Side-chain changes in an antibody Fv modelled against a DUF1488 family protein

The target was a DUF1488 family protein from Gammaproteobacteria: MSVQTQCVMRKYDVVGTMFYAFNNHKHQELFSETISATSHDEAEDHYRELVAEQCEMRSLELDRIELKFVIDLDAAESGESWEKVFGVDEAAH

The starting binder was an antibody Fv: VH: EVQLVQSGAEVKKPGSSVKVSCKASGGTAKYYFISWVRQAPGQGLEWMGAILPVVRPANYAQKFQGRVTITADESTSTAYMELSSLRSEDTAVYYCARDDVLHDALEYWGQGTLVTVSS VL: NFMLTQPHSVSESPGKTVTISCTRSSGSIDDYSIQWYQQRPGSAPTTVIYEDSKRASGVPDRFSGSIDSSSNSASLTISGLKTEDEADYYCQSFLINKMYIIFGGGTKLTVL

This is the structural model for those sequences.
Amino acid sequence: MSVQTQCVMRKYDVVGTMFYAFNNHKHQELFSETISATSHDEAEDHYRELVAEQCEMRSLELDRIELKFVIDLDAAESGESWEKVFGVDEAAH
Amino acid sequence: EVQLVQSGAEVKKPGSSVKVSCKASGGTAKYYFISWVRQAPGQGLEWMGAILPVVRPANYAQKFQGRVTITADESTSTAYMELSSLRSEDTAVYYCARDDVLHDALEYWGQGTLVTVSS
Amino acid sequence: NFMLTQPHSVSESPGKTVTISCTRSSGSIDDYSIQWYQQRPGSAPTTVIYEDSKRASGVPDRFSGSIDSSSNSASLTISGLKTEDEADYYCQSFLINKMYIIFGGGTKLTVL
Repeated sequence: MSVQTQCVMRKYDVVGTMFYAFNNHKHQELFSETISATSHDEAEDHYRELVAEQCEMRSLELDRIELKFVIDLDAAESGESWEKVFGVDEAAH
Repeated sequence: EVQLVQSGAEVKKPGSSVKVSCKASGGTAKYYFISWVRQAPGQGLEWMGAILPVVRPANYAQKFQGRVTITADESTSTAYMELSSLRSEDTAVYYCARDDVLHDALEYWGQGTLVTVSS
Repeated sequence: NFMLTQPHSVSESPGKTVTISCTRSSGSIDDYSIQWYQQRPGSAPTTVIYEDSKRASGVPDRFSGSIDSSSNSASLTISGLKTEDEADYYCQSFLINKMYIIFGGGTKLTVL
């Protein structure tokens, strides 16, 4: 019996800018990843972990991440609204 | 370097529709937004809406919701703006402008398309 | 939602400094970055300042942008005015998580 599943996995593209230091110089770099998650927020959390791993692997001193957007690719494929694709609530102002 | 080239000027009658194209060349960004901005004679800039061509849908300013349709064809790197139920106050220059996401700016602008609505 | 209010016109002599204001009517000017565009007669706008204070490529350093949180406004400052600076200037911001773009009403700069 499946009462209610709250773990519907969806595909997200997460796009952000990494700000980091390397060889005593500051850099900024767009970094995007396709992530399976249950929500825009979870996709962002996974993305932040991946950036940390990327910086560790490349020996970059991460300063901060500036998130640009999180795209629900399944919502986009289904022709859903801008609000659902980007996970924003226009009416919530 | 990105260049945006728009379709030519149009003269329309009230009640008709116009569709303006914006063809992009150059650039390497995977993600970018195309905005449509109009300017009536002697007036300021007015944002109409935007699209992220690699994904659908478009987003519209509330004033234009229901009258404007913004689309894109990634295979031809062309965005379109269609405005329906034209009236004389829709006489304006219509610009497309591109935001490559890295910076918060409409960094590249098309040359503009004059649409004149007269009886 | 909010408005960005600019003076209709400003004027100043060559070599002098002018400041064009952009005041946000409600909420905080700090919520989103402010861009500035220059538009010469008959031409498309071009970016001069983005992200509050960064100059676009090719823009001379006599153009600068700033934010004043206490007056809830942004400013474009042009020093060493030249006759080619005569143009319309627009500030721009966002609302609702960058879903919408909003422009100020525009300012005509006359260099006398």

The site combined target strands, carrying Asp13, Val15, Leu30, Lys68, Phe69 and Ile71, with the helical residues Trp82, Val85 and Phe86. Numbering is sequential along each chain, and residues without a heavy-chain or light-chain label belong to the target. Structures and binding effects alike were computed, not measured, and are presumably reasonable guesses. Each round began from the best design so far, called the parent.

Round 1 made heavy-chain p.Leu52Ser/p.Val101Lys. The leucine had rested against Ile71 and Phe86, and the valine against Lys68 and Phe69. Put simply, the pair was predicted to make the binder stick far less tightly. The serine only grazed Trp82 and the lysine found no stable partner, suggesting that lost hydrophobic packing at either or both positions was costly.

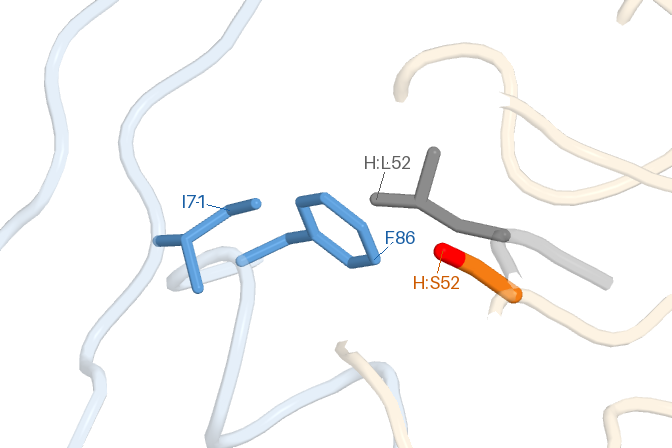
Heavy-chain p.Leu52Ser beside Ile71 and Phe86, with the old side chain gray, the new one orange and target residues blue. Only one of the repeated predictions is pictured each time, with dashes for its possible hydrogen bonds; a bond that most other predictions lack is treated as absent in the text.

Round 2 introduced heavy-chain p.Tyr31His/p.Arg56Glu. The tyrosine had hydrogen-bonded to Asp13 and covered Val15, Phe69 and Ile71, while the arginine had brushed Ala76. Judged against the parent, the modelled hold was far looser. Histidine kept the hydrogen bond but lost Ile71, and glutamate made no lasting contact. The smaller ring or the charge reversal may have been responsible.

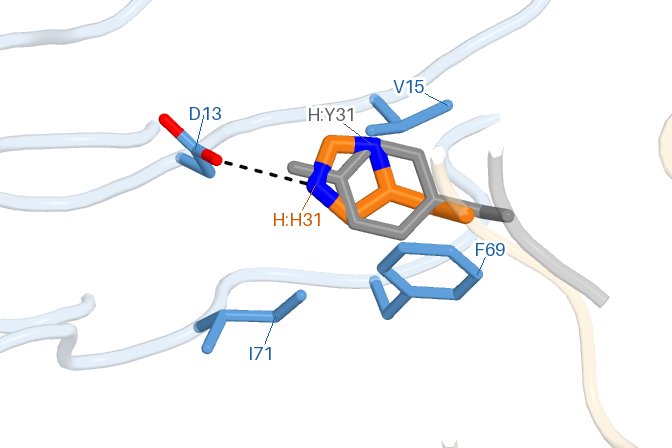
Heavy-chain p.Tyr31His with Asp13, Val15, Phe69 and Ile71.

Round 3 tested heavy-chain p.Asn59Ser, shortening a side chain that lay against Trp82. Bearing this change, the binder was predicted to bind less strongly. Serine still touched Trp82, and contacts elsewhere were both gained and lost, leaving no clear explanation.

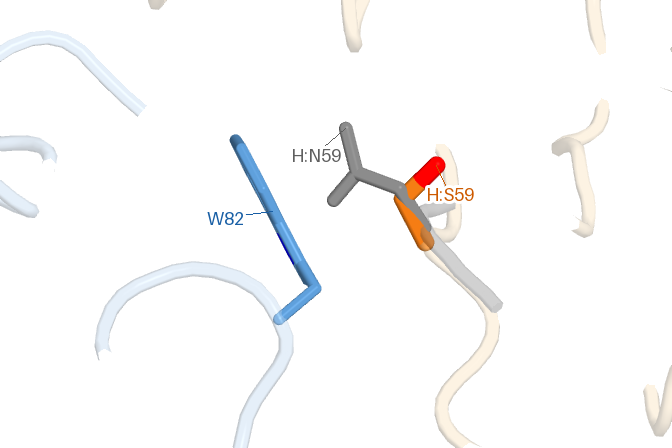
Heavy-chain p.Asn59Ser beside Trp82.

Round 4 made heavy-chain p.Val101Trp/p.His103Leu. The valine had touched Phe69 and Lys68, also bonding to the latter through its backbone, whereas the histidine had no regular partner. Following these changes, the target was expected to be bound worse than by the parent. Tryptophan met Val15 and Phe69 but gave up Lys68, which the leucine only skimmed. The bulky ring may have unseated the loop.

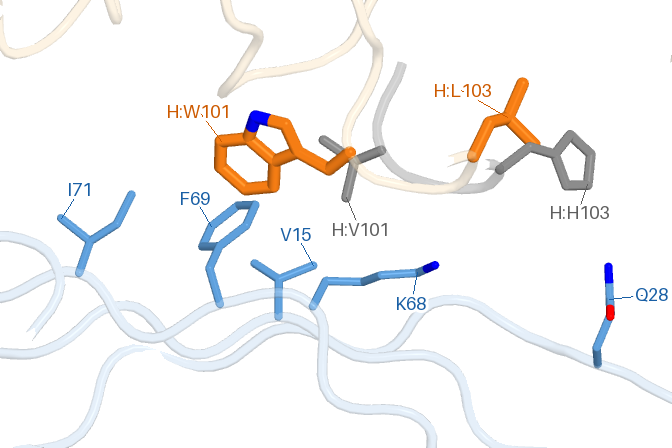
Heavy-chain p.Val101Trp/p.His103Leu with Val15, Gln28, Lys68, Phe69 and Ile71.

Round 5 examined heavy-chain p.Lys30Arg, where the lysine had scarcely reached Asp13. In simple terms, the change made the modelled binder stick less tightly. Arginine formed a salt bridge with Asp13, but heavy-chain Val101 stopped packing against Lys68. Surface salt bridges compete with water, so this one perhaps repaid little.

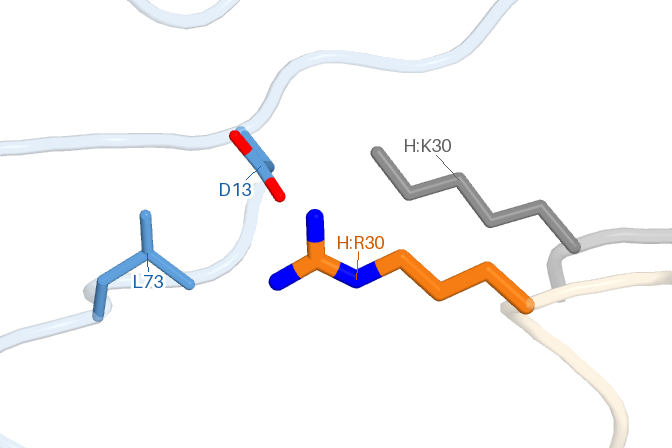
Heavy-chain p.Lys30Arg with Asp13 and Leu73.

Round 6 introduced light-chain p.Glu51Trp/p.Tyr100Asn. The glutamate had lacked a stable contact, and the tyrosine had hydrogen-bonded to Glu90. Compared with the parent, the predicted hold was firmer, and both changes were carried forward. The binder shifted, with tryptophan against Gln28 and asparagine unengaged, while heavy-chain Lys30 bridged to Asp13 and light-chain Met99 reached Phe86. Added packing plausibly helped, although neither change was tested alone.

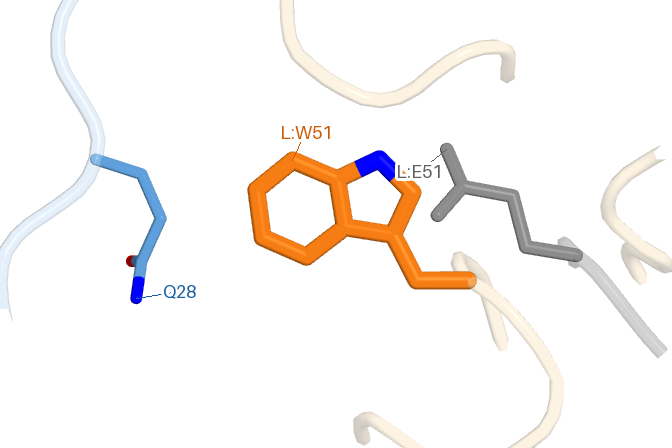
Light-chain p.Glu51Trp beside Gln28.

Round 7 combined heavy-chain p.Pro57Leu with light-chain p.Met99Val. The proline had contacted Ser81, Trp82 and Val85, and the methionine Trp82 and Phe86. With these substitutions, computed binding was weaker. Leucine traded Ser81 for Phe86, while valine kept only Trp82, possibly being too short to span both rings.

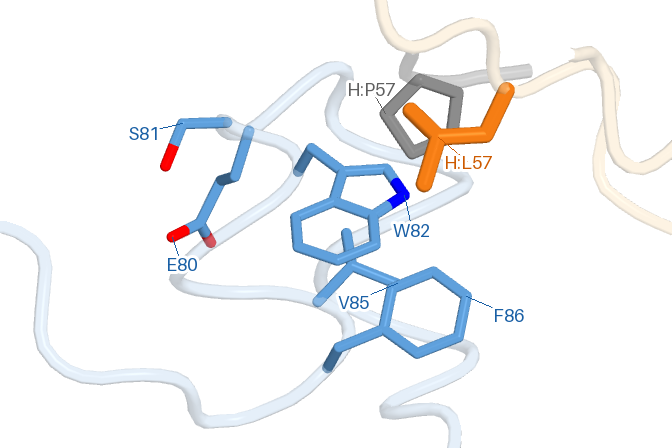
Heavy-chain p.Pro57Leu with Ser81, Trp82, Val85 and Phe86.

Round 8 made heavy-chain p.Tyr31Lys/p.Asn59Phe, replacing the tyrosine on Asp13, Val15, Phe69 and Ile71 and the asparagine on Trp82. Afterwards, the target was predicted to be bound far worse than by the parent. Lysine bonded to Asp13 and Ser32 but left Val15 and Ile71, and heavy-chain Lys30 lost its salt bridge. Phenylalanine touched Trp82 and Phe86. The new contacts apparently could not replace the tyrosine's packing, though the phenylalanine may also have cost something.

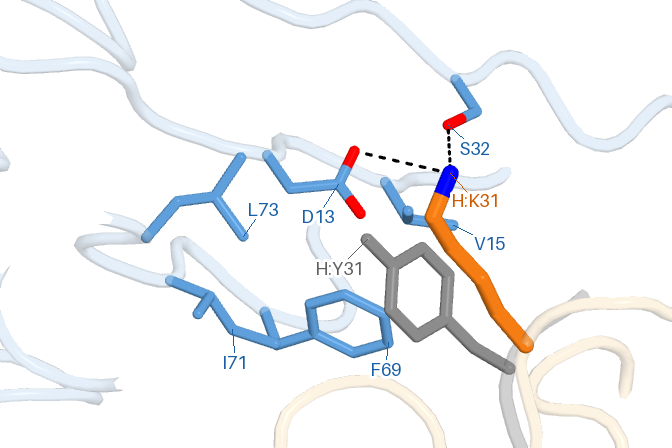
Heavy-chain p.Tyr31Lys with Asp13, Val15, Ser32, Phe69 and Ile71.

Round 9 tested heavy-chain p.Lys30Arg/p.Pro57Asn. The lysine had paired with Asp13, and the proline had lain along Ser81, Trp82 and Val85. Put simply, the binder was expected to stick less tightly. Arginine preserved the salt bridge, while asparagine kept Val85 and bonded to the Glu80 backbone. Both it and heavy-chain Phe33 lacked contact with Trp82, so a polar bond may have come at the expense of nonpolar burial.

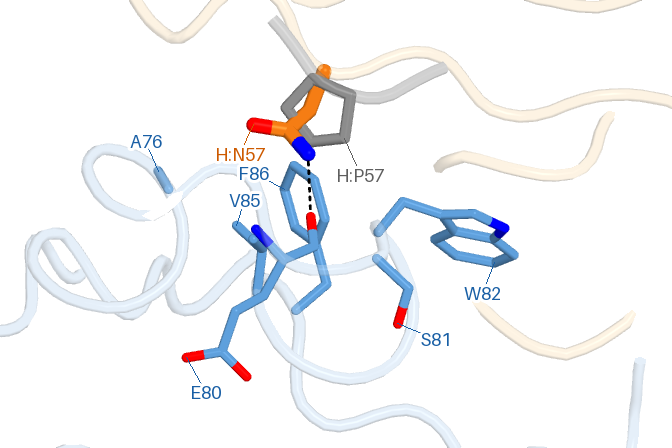
Heavy-chain p.Pro57Asn with Glu80, Ser81, Trp82 and Val85.

Round 10 examined light-chain p.Lys98His, at a position with no persistent target contact. Relative to the parent, the modelled hold was firmer, and the change was retained. Histidine merely brushed Lys68, but heavy-chain Asn59 gained a hydrogen bond to Trp82 as other contacts rearranged. Removing a positive charge near Lys68 may have eased repulsion.

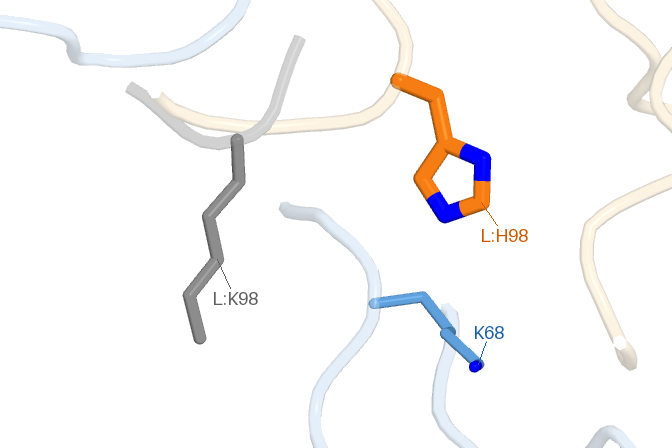
Light-chain p.Lys98His near Lys68, with the old binder laid onto the new pose.

Round 11 paired heavy-chain p.Val101Tyr with light-chain p.Asn97Phe. The valine had nestled among Leu30, Lys68 and Phe69, and the asparagine had skimmed Trp82, Phe86 and Val88. Carrying both, the binder was predicted to bind far less strongly. It moved on the target, with tyrosine packing only against Leu30 while bonding through its backbone to Lys68, and phenylalanine meeting Leu67 and Lys68. The added bulk probably did not fit the earlier arrangement.

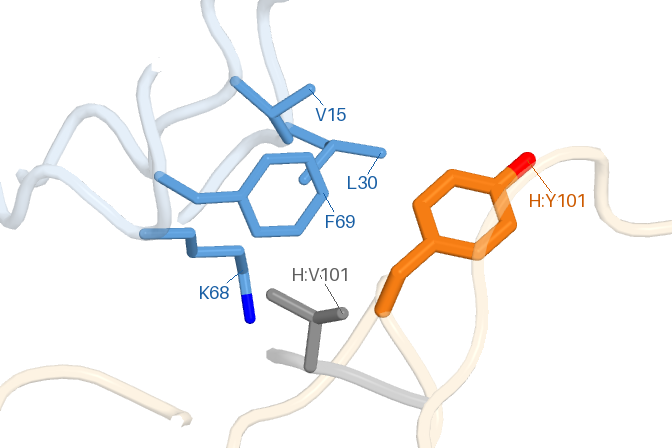
Heavy-chain p.Val101Tyr with Val15, Leu30, Lys68 and Phe69.

Round 12 made light-chain p.Met99Leu, where methionine had spanned Trp82 and Phe86. Following this change, the target was expected to be bound worse than by the parent. Leucine kept both rings and added Phe69, but the binder shifted, losing heavy-chain contacts with Thr17 and Leu30 and the hydrogen bond to Trp82. As with valine earlier, a branched side chain may have fitted less well than flexible methionine.

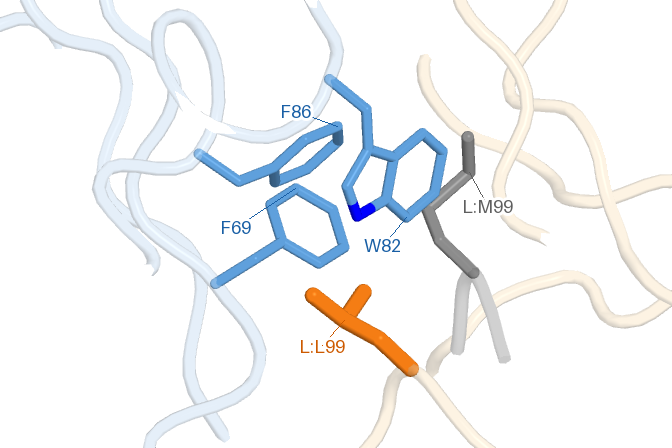
Light-chain p.Met99Leu with Phe69, Trp82 and Phe86.

Round 13 introduced light-chain p.Trp51Glu/p.Met99Glu. The tryptophan had by then covered Phe19 and Gln28, and the methionine Trp82 and Phe86. In short, the modelled binder stuck far less tightly. The restored glutamate had no steady partner, and the other sat against the two rings. Lost packing and a charge on a nonpolar surface were both likely penalties.

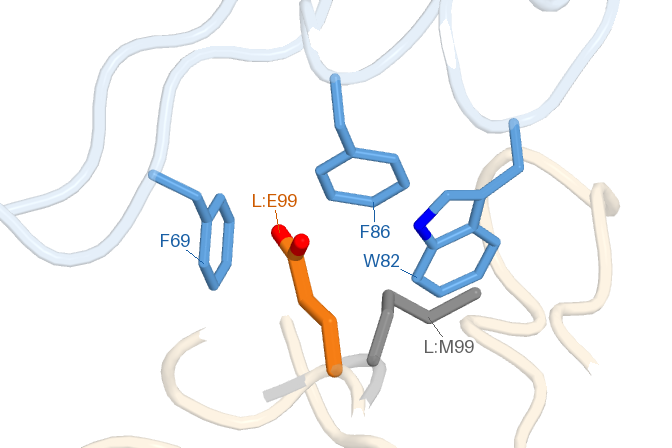
Light-chain p.Met99Glu with Phe69, Trp82 and Phe86.

Round 14 tested heavy-chain p.Leu52Tyr/p.Asn59Leu. The original leucine had joined Ile71 and Phe86, and the asparagine had hydrogen-bonded to Trp82. Judged against the parent, the predicted hold was far looser. Both replacements kept those neighbours, but the hydrogen bond vanished, as did the backbone bond from heavy-chain Leu102 to Lys68. Crowding may have disturbed the neighbouring loop.

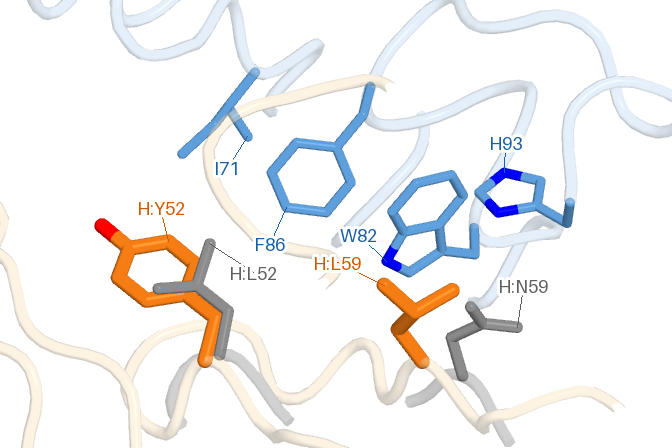
Heavy-chain p.Leu52Tyr/p.Asn59Leu with Ile71, Trp82, Phe86 and His93.

Round 15 made heavy-chain p.Lys30Tyr/p.Pro57Trp, replacing the lysine paired with Asp13 and the proline on Trp82. Bearing these changes, the binder was computed to bind far less strongly. Tyrosine found no lasting partner, and although tryptophan reached Trp82 and Phe86, heavy-chain Phe33 lost Phe86 and heavy-chain Leu52 lost Ile71. The missing salt bridge and displaced neighbours could each have contributed.

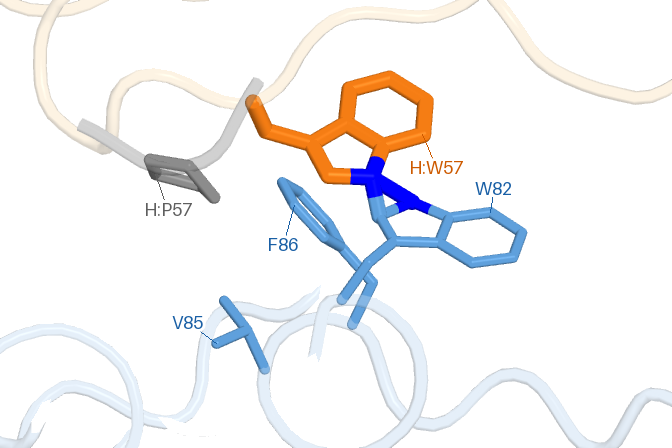
Heavy-chain p.Pro57Trp with Trp82, Val85 and Phe86.

Round 16 introduced heavy-chain p.Pro57Thr/p.Asn59Ser. Both old residues had touched Trp82, the asparagine also through a hydrogen bond. Following these changes, the target was predicted to be bound better than by the parent, and both were kept. Threonine lay against Trp82 and Val85, and serine against Trp82. Serine alone had been unfavourable in round 3, so the gain may reflect the compact threonine, the pairing or the altered parent.

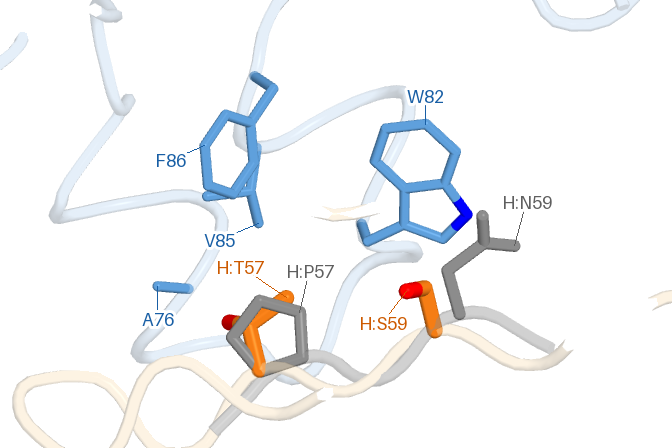
Heavy-chain p.Pro57Thr/p.Asn59Ser with Ala76, Trp82, Val85 and Phe86.

The best design carried heavy-chain p.Pro57Thr/p.Asn59Ser and light-chain p.Glu51Trp/p.Lys98His/p.Tyr100Asn. It had a confidently modelled interface and was predicted to bind far better than the starting Fv. Its sequence was: VH: EVQLVQSGAEVKKPGSSVKVSCKASGGTAKYYFISWVRQAPGQGLEWMGAILPVVRTASYAQKFQGRVTITADESTSTAYMELSSLRSEDTAVYYCARDDVLHDALEYWGQGTLVTVSS VL: NFMLTQPHSVSESPGKTVTISCTRSSGSIDDYSIQWYQQRPGSAPTTVIYWDSKRASGVPDRFSGSIDSSSNSASLTISGLKTEDEADYYCQSFLINHMNIIFGGGTKLTVL

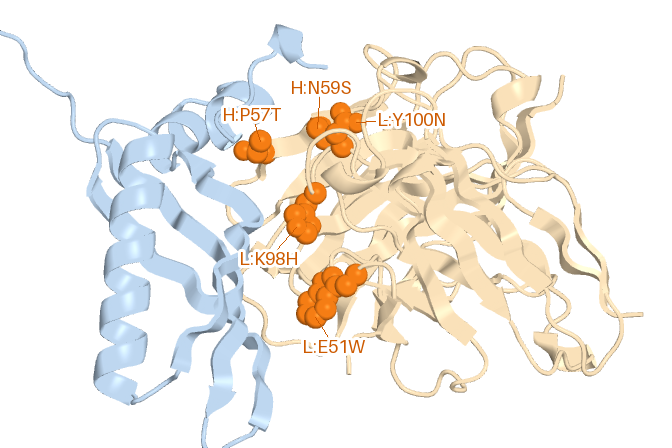
The final complex, with the target pale blue, the binder pale orange and side chains differing from the start as orange spheres.

Overall, the predictions favoured closely fitted, largely nonpolar coverage of both strands and helices. On the strands, this meant heavy-chain Tyr31, offering a ring and a hydrogen bond to Asp13, and the aliphatic heavy-chain Val101 and Leu102 around Leu30 and Lys68. Hydrophobic heavy-chain Phe33 and Leu52 linked the strands to Phe86. Around Trp82, the preferred combination was small residues at heavy-chain 57 and 59 with unbranched methionine at light-chain 99. At the edges, the predictions favoured heavy-chain Lys30, light-chain His98 and, on evidence from paired changes, aromatic light-chain Trp51 against Phe19 and Gln28.

Designs with large aromatics at heavy-chain 52, 57, 59 or 101, or charges at heavy-chain 31 or 101 or light-chain 99, were all predicted to bind worse, although each carried a second change. An extra salt bridge or packing contact did not ensure better predicted binding when established contacts were lost alongside it.